A nanobody against a Mycoplasmopsis cynos lipoate protein ligase domain protein

The surface this nanobody covers is made mostly of loops and the strands beside them, with charged side chains next to a patch of leucines. It belongs to the lipoate protein ligase C-terminal domain-containing protein of Mycoplasmopsis cynos, and the sequence used may be just one domain. All structures and binding changes here are computed from modelled complexes, not measured.

Target: MLGKNPEFSFFSEKKLDGGILGINANVKENKITQIKFEGDFLTLLGTEYIEKLLINQDFEKANIRKILLMVENLENYFGQISVNEIIDIMFGE

Starting nanobody: EVQLVESGGGLVQTGDSLRLSCAASGSTSPFTVAAWFRQAPGKQRELVARVFDSGSTDYADFAKVRFTISRDTAKQTVYLQMSSLRPEDTAVYYCAVAVDFRNYWGQGTQVTVSS

In silico complex, binder last:
């Protein structure tokens, strides 16, 4: 048990004013290797573009916040769900 | 599989009222979010109004005074009451819902407002 370096499977979900958002992620050596956004929120463009932006990024609150804040027209991907709400779900707040 | 059937669109005159309906079939789960969007010729699809399962509502600025979204959870139906219609409200109106971790969209209903 102690000598094993396990792959982490991460899932977090929260009911928000903008819908339900769930996040599945795999993180290895502090980098996101896979991520999928799911939930009951309305999205015009889907979330795949945002998922791709986050691959190989450091799984660190300030880094992920910076990336999400740079996305033009985030509401097209997440509806009324905000950057702060996404960060809160990803980092257990 | 959820199917959305929109109704209530048509040709009306400036100042008229119109009520759009969106009936859902195929799922018994309550909608987490239901909304109306619209798309005028040559423009991007835009939010008109949405209602959450909490009962909270959110409106685009152009809709805040003249339009009202509502839902009948027993019938799985979403309504858009439109009042004081103007020619710039001419568009295809789309119903959308989020339920069971998916988005579903109706085919759209045409609203045309003549002067």
């Amino acid at each position: 048990m102690l000598g094993k370096n396990p792959e982490f499977s991460f899932f977090s979900e929260k009911k928000l004013d903008g819908g339900i958002l769930g996040i599945n992620a795999n993180v290895k050596e502090n980098k996101i290797t896979q991520i999928k956004f799911e939930g009951d929120f309305l999205t015009l463009l889907g979330t795949e573009y945002i998922e791709k932006l986050l691959i190989n990024q450091d799984f660190e609150k300030a880094n992920i916040r910076k990336i999400l804040l740079m996305v033009e027209n985030l509401e097209n991907y997440f509806g009324q769900i905000s950057v702060n709400e996404i960060i809160d779900i990803m980092f257990g707040e | 599989e959820v199917q959305l059937v929109e109704s209530g669109g048509g040709l009306v005159q400036t100042g008229d009222s119109l009520r759009l309906s969106c009936a859902a079939s195929g799922s018994t789960s309550p909608f987490t979010v239901a909304a109306w969007f619209r798309q005028a010729p040559g423009k991007q699809r835009e939010l008109v109004a949405r209602v959450f399962d909490s009962g909270s509502t959110d409106y685009a600025d152009f809709a805040k005074v003249r339009f009202t979204i509502s839902r009948d959870t027993a019938k799985q139906t979403v309504y858009l009451q439109m009042s004081s219609l103007r020619p710039e409200d001419t568009a295809v109106y789309y119903c959308a819902v989020a339920v069971d971790f998916r988005n579903y969209w109706g085919q759209g209903t045409q609203v045309t407002v003549s002067s």

Numbering runs sequentially along each chain, not by an antibody scheme. Every mutation is in the nanobody, and each variant is built on and compared with the baseline, the best design so far.

1. F52->M increases predicted affinity. In CDR2, the phenylalanine lies against target G18, whereas the methionine meets target D17. Binder S54 gains a hydrogen bond to D17, and binder R50 reaches target G79, so the flexible side chain may let its neighbours settle. This becomes the baseline.

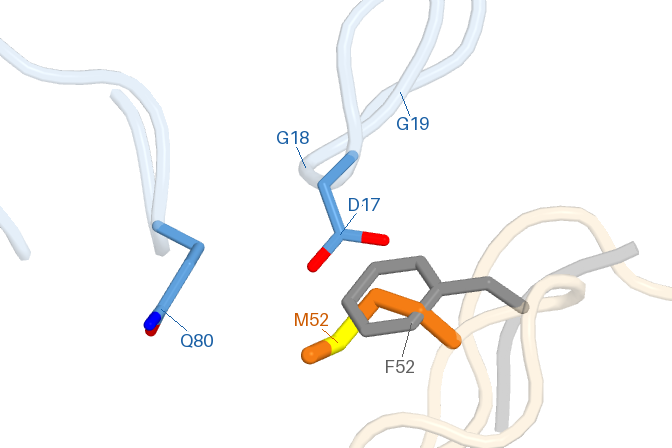
F52->M near target D17, G18, G19 and Q80, with the old side chain gray, the new one orange and target residues blue. In every panel, a dashed line is a polar contact in that particular model; some don't hold up in repeat predictions, and the text doesn't count them.

2. With D100->R, the modelled interface deteriorates. This CDR3 position goes from grazing target D40 to making a backbone hydrogen bond with it, but forms no salt bridge. Binder S54 and S56 lose their bonds to target D17, which may outweigh the gain. The baseline stands.

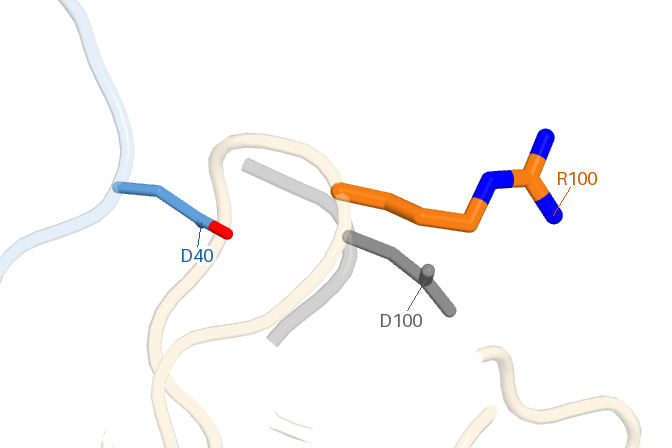
D100->R beside target D40.

3. D100->S/F101->R is predicted to boost binding. Binder S100 gains a backbone hydrogen bond to target D40. R101 keeps its predecessor's bond there and trades contacts with target M1, L2, I20 and G39 for salt bridges to E13 and E38. Removing an acid and adding a base plausibly suits this acidic patch, though neither mutation can be credited alone. Both are carried forward.

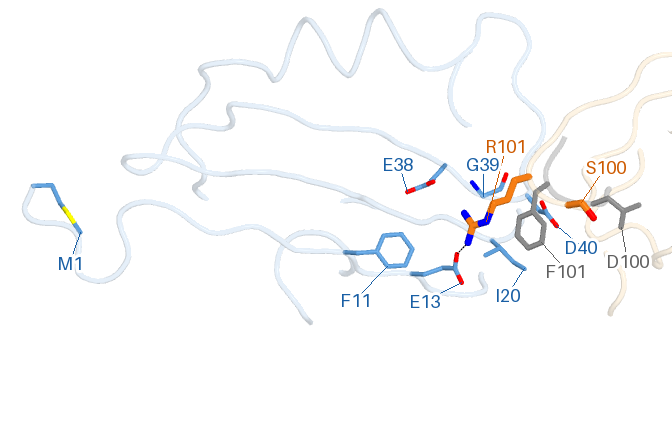
D100->S/F101->R with target residues including E13, E38 and D40.

4. D58->N leaves predicted affinity about the same. Aspartate and asparagine alike only brush target Q80 from CDR2, so the lost charge seems to matter little here. The mutation is not kept.

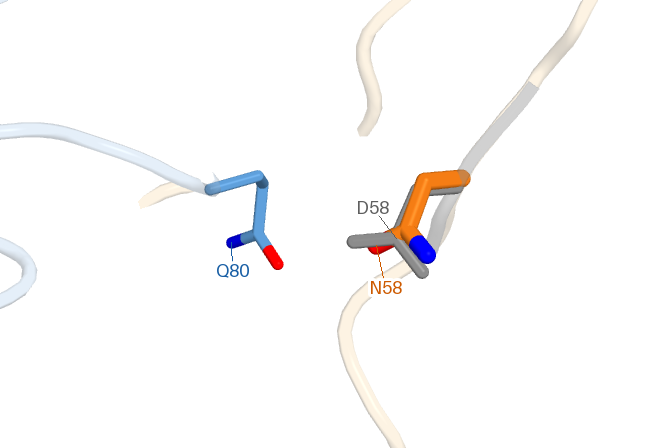
D58->N near target Q80.

5. For F31->I/N103->D, predicted affinity is lower. Neither residue at CDR1 position 31 holds a steady contact. In CDR3, N103 hydrogen-bonds to the backbone of target F41 and T43, while the aspartate keeps only the T43 bond. Binder A98 also loses contact with F41. The pair is dropped.

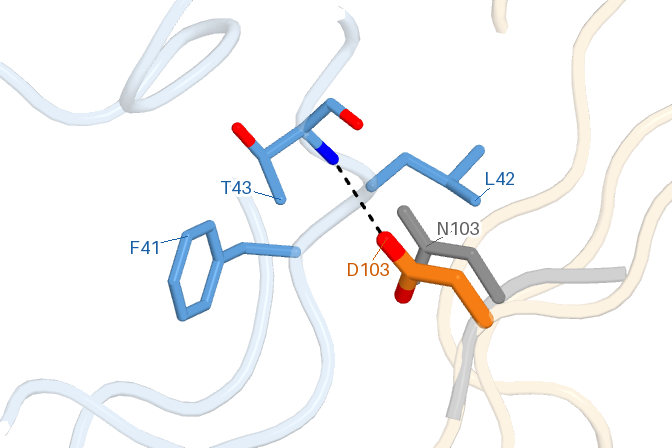
N103->D against target F41, L42 and T43.

6. N103->D alone also decreases predicted affinity, so the baseline is unchanged. Contact with target L42 and the bond to T43 survive, but the F41 bond goes again. Asparagine can donate a hydrogen bond to a backbone carbonyl and aspartate cannot, a likely cost in this setting.

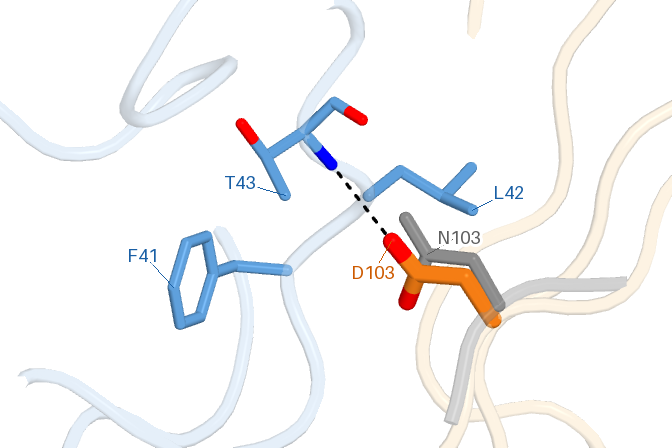
N103->D alongside target F41, L42 and T43.

7. R50->S/D53->W/R101->T makes the modelled interface deteriorate sharply. In CDR2, S50 gives up the arginine's hold on target G79 and Q80, and W53 rests against target K15 where the aspartate made a salt bridge. T101 keeps the backbone bond to target D40 but loses both glutamate bridges. The blame cannot be divided, and none is kept.

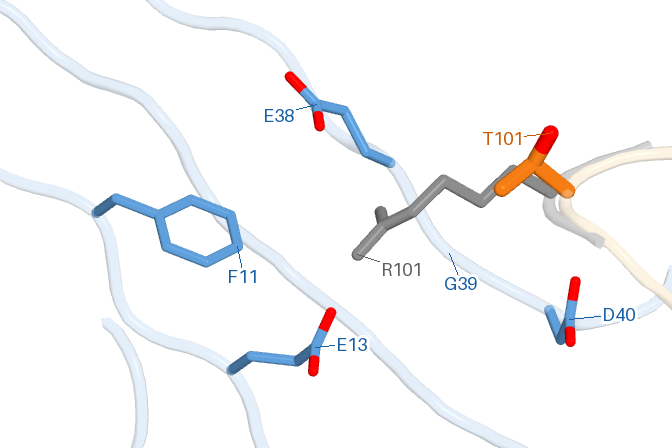
R101->T with target F11, E13, E38, G39 and D40.

8. Predicted affinity hardly moves with R102->K. Both CDR3 side chains are positive and only skim target G39 and D40, so the exchange has little to act on. The baseline stays.

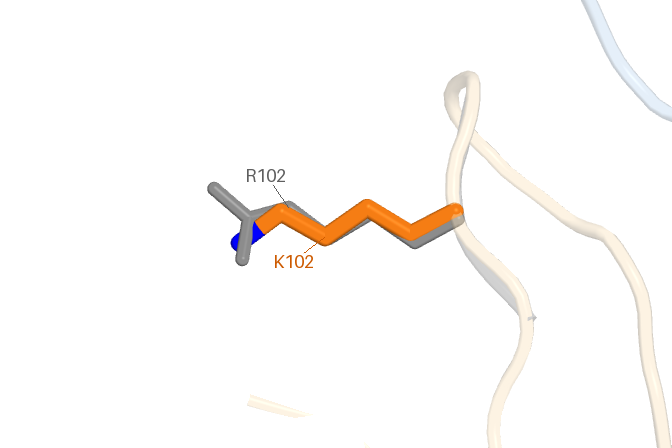
R102->K, with no target residue near enough to draw.

9. A96->T is predicted to diminish binding greatly. Threonine still touches target L42 from the base of CDR3, but binder A98 and N103 both lose that leucine. The branched side chain probably takes up room needed for L42 to nestle in. Alanine is retained.

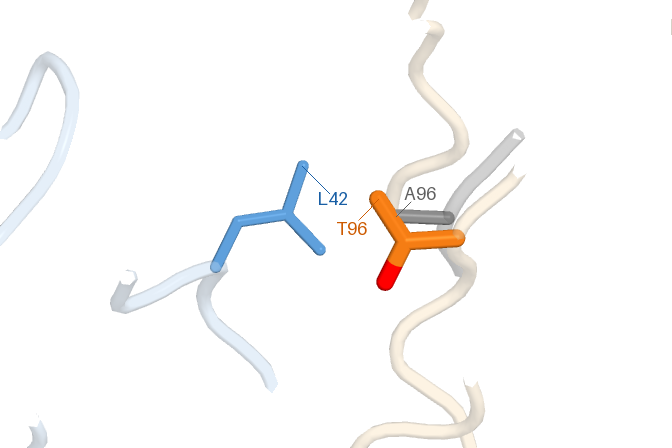
A96->T next to target L42.

10. With D58->N/R102->K/N103->D, the modelled interface improves. Binder N58 now lies against target Q80 and hydrogen-bonds to it, while K102 remains peripheral. D103 again loses the bond to target F41, but binder R50 now bonds to that backbone and binder V33 gains contact with the residue. None of these mutations helped singly, so the benefit seems to lie in a joint rearrangement. All three enter the baseline.

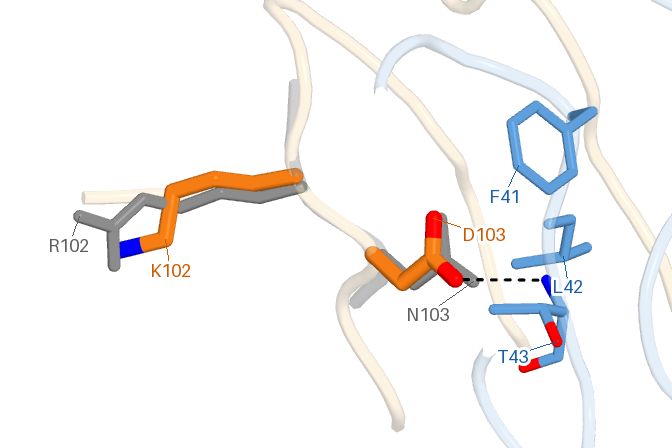
R102->K and N103->D, with target F41, L42 and T43.

11. R50->S lowers predicted affinity. The arginine spans target G79, Q80 and the F41 backbone, whereas serine scarcely reaches Q80. Binder V33 loses F41 too, and new contacts from binder L47 and M52 apparently do not compensate. The long hydrogen-bond donor stays.

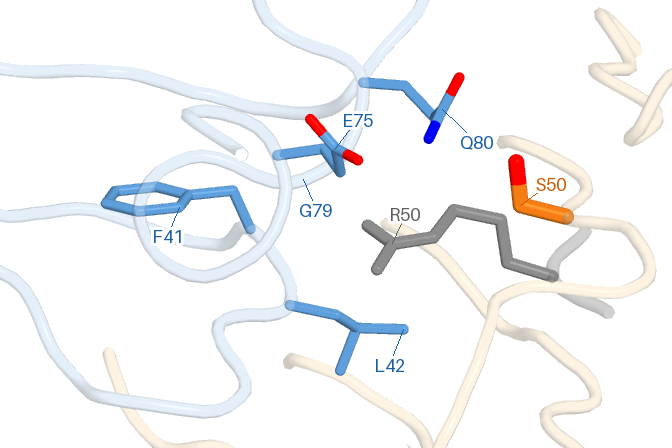
R50->S with target F41, L42, E75, G79 and Q80.

12. The reversion M52->F has no clear effect on predicted affinity. Either residue covers target G18 and Q80, although binder R50 loses its F41 bond and binder W105 its contact with target L44. Methionine is kept, but its earlier advantage appears to depend on its surroundings.

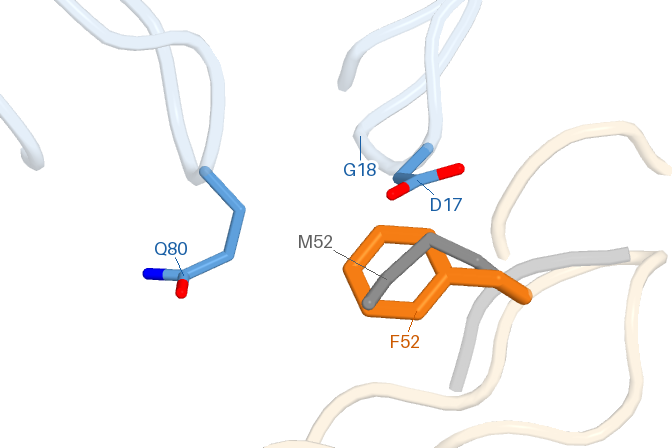
M52->F near target D17, G18 and Q80.

13. Predicted affinity is far lower for A35->P/A98->L. In the baseline, A35 of CDR1 is at the fringe of target L42, and A98 of CDR3 sits against D40 and L42. The variant cannot be placed reliably, so its contacts are unknown. Proline might distort the backbone, or leucine might crowd the target. Both are discarded.

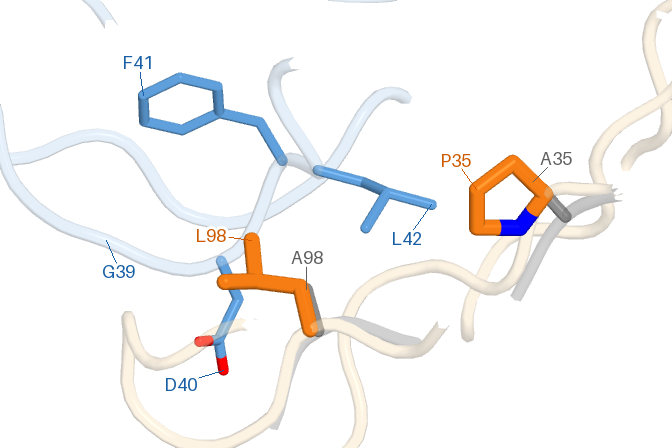
A35->P/A98->L laid onto the earlier design's pose, with target G39, D40, F41 and L42.

14. T32->H/R101->K/D103->E decreases predicted affinity steeply. K101 and E103 reproduce the old contacts, salt bridges included. In CDR1, H32 loses the threonine's hydrogen bond to target D40 and its contact with G19, and binder R50 lets go of target F41 and Q80. These losses are plausible causes, but no mutation is isolated. The baseline holds.

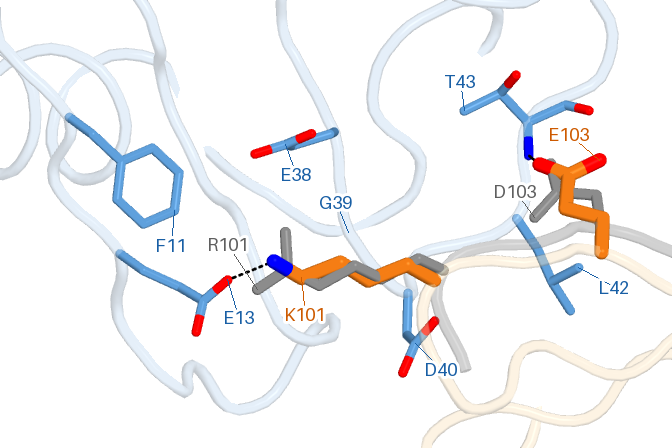
R101->K and D103->E with target residues including E13, E38, D40, L42 and T43.

15. R101->F leaves the modelled interface about as good as before. The salt bridges give way to a ring lying across target E13, I20, E38 and G39, and the backbone bond to D40 persists. Surface coverage seems able to replace charge pairing, hinting that position 100 mattered in variant 3. Arginine remains.

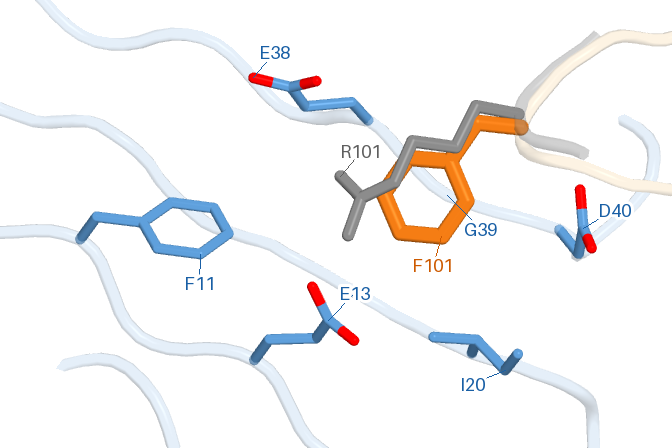
R101->F with target residues including E13, I20, E38 and G39.

16. For A96->V/V99->A/R101->K, predicted affinity falls a long way. V96 still meets target L42, and position 99 stays marginal. K101 makes no glutamate bridges this time, and binder T32 and R50 lose their bonds to target D40 and F41. Valine is shaped like threonine, so crowding at 96 is a suspect, though unproven. Nothing is carried forward.

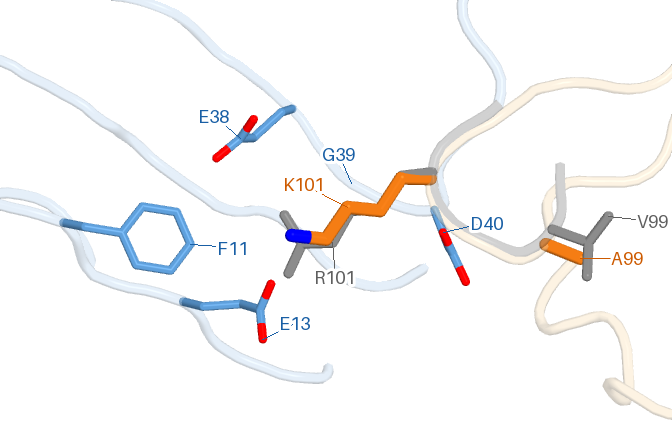
V99->A and R101->K with target F11, E13, E38, G39 and D40.

17. N58->S/R101->F is predicted to diminish binding. Serine keeps both the contact and the hydrogen bond with target Q80, and F101 again swaps salt bridges for coverage. Since R101->F alone was neutral, suspicion falls on the serine or the pairing, but the contacts do not show why. The baseline is retained.

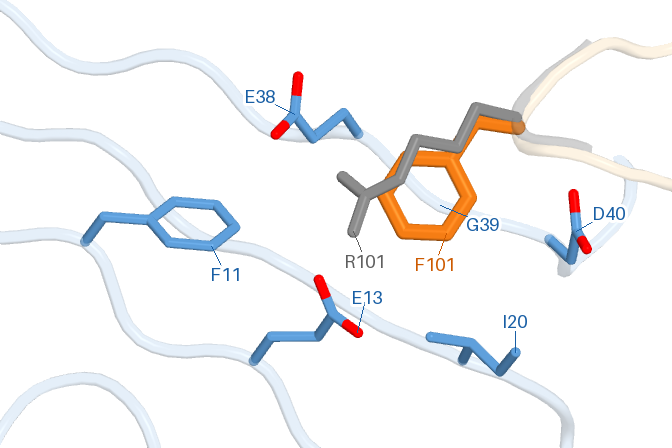
R101->F beside target residues including E13, I20, E38 and D40.

18. A96->F gives much lower predicted affinity. The ring touches target L42, as binder L47 now does, but binder R50 loses target F41 and G79, and binder N58 no longer lies against Q80. Extra bulk here probably pushes the partners out of register. Alanine stays.

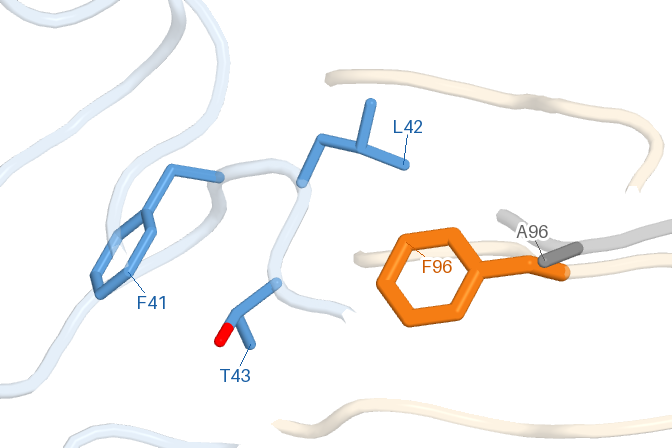
A96->F against target F41, L42 and T43.

19. With T32->G/D53->G/K102->Y, the modelled interface deteriorates severely. G32 loses the threonine's contacts with target G19, I20 and D40, G53 forfeits the salt bridge to target K15, and Y102 stays peripheral. Binder R50 also loses target F41 and Q80. Stripping two contact side chains is the likeliest explanation, though their shares are unknown. The variant is set aside.

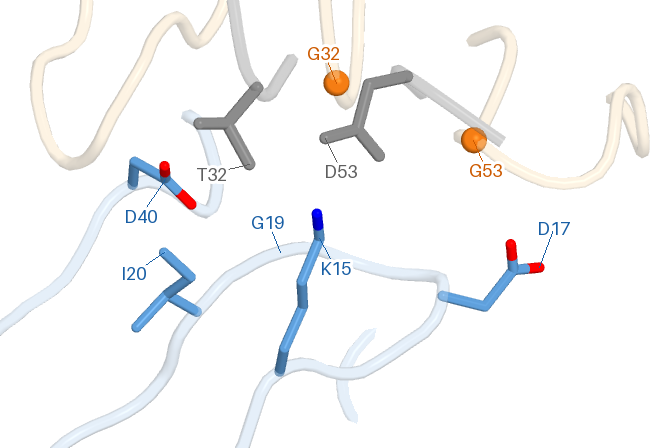
T32->G and D53->G with target K15, D17, G19, I20 and D40.

The best design overall is variant 10, carrying F52->M/D58->N/D100->S/F101->R/R102->K/N103->D. Its predicted affinity is far higher than that of the starting nanobody, and its interface is modelled with confidence.

Final nanobody: EVQLVESGGGLVQTGDSLRLSCAASGSTSPFTVAAWFRQAPGKQRELVARVMDSGSTNYADFAKVRFTISRDTAKQTVYLQMSSLRPEDTAVYYCAVAVSRKDYWGQGTQVTVSS

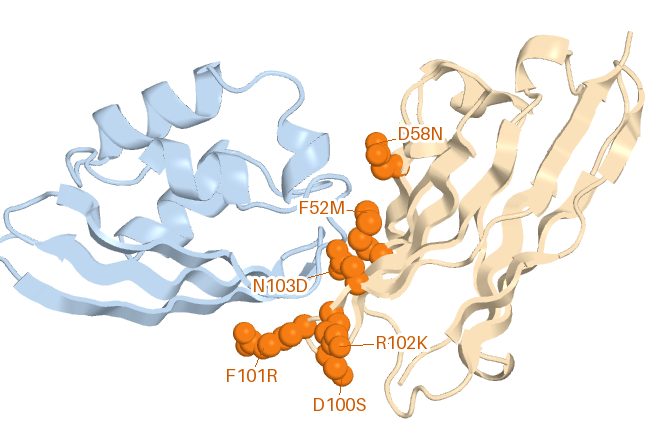
The final complex, with the target pale blue, the binder pale orange and side chains that differ from the start as orange spheres.

The predictions favor a close fit around target L42, supplied by binder V33, A96, A98 and D103, with framework F37, R45 and W105 covering target L44. Position 96 does best as alanine, since every larger residue tried came with a steep predicted loss. On the acidic side, they favor backbone hydrogen bonds from binder 100 and 101 to target D40, with serine at 100 and either arginine or phenylalanine at 101 facing E13 and E38. Positive charge alone is no recipe, as arginine at 100 shows.

Across CDR1 and CDR2, the favored residues are a long donor, R50, reaching target F41, G79 and Q80, methionine or phenylalanine at 52 over target G18, and N58 at Q80. T32 against target D40 and D53 against target K15 look worth keeping, though they were changed only in combinations. The models argue against bulk at 96, shortening R50, pairing proline at 35 with leucine at 98, and using aspartate at 103 without the accompanying changes at 58 and 102.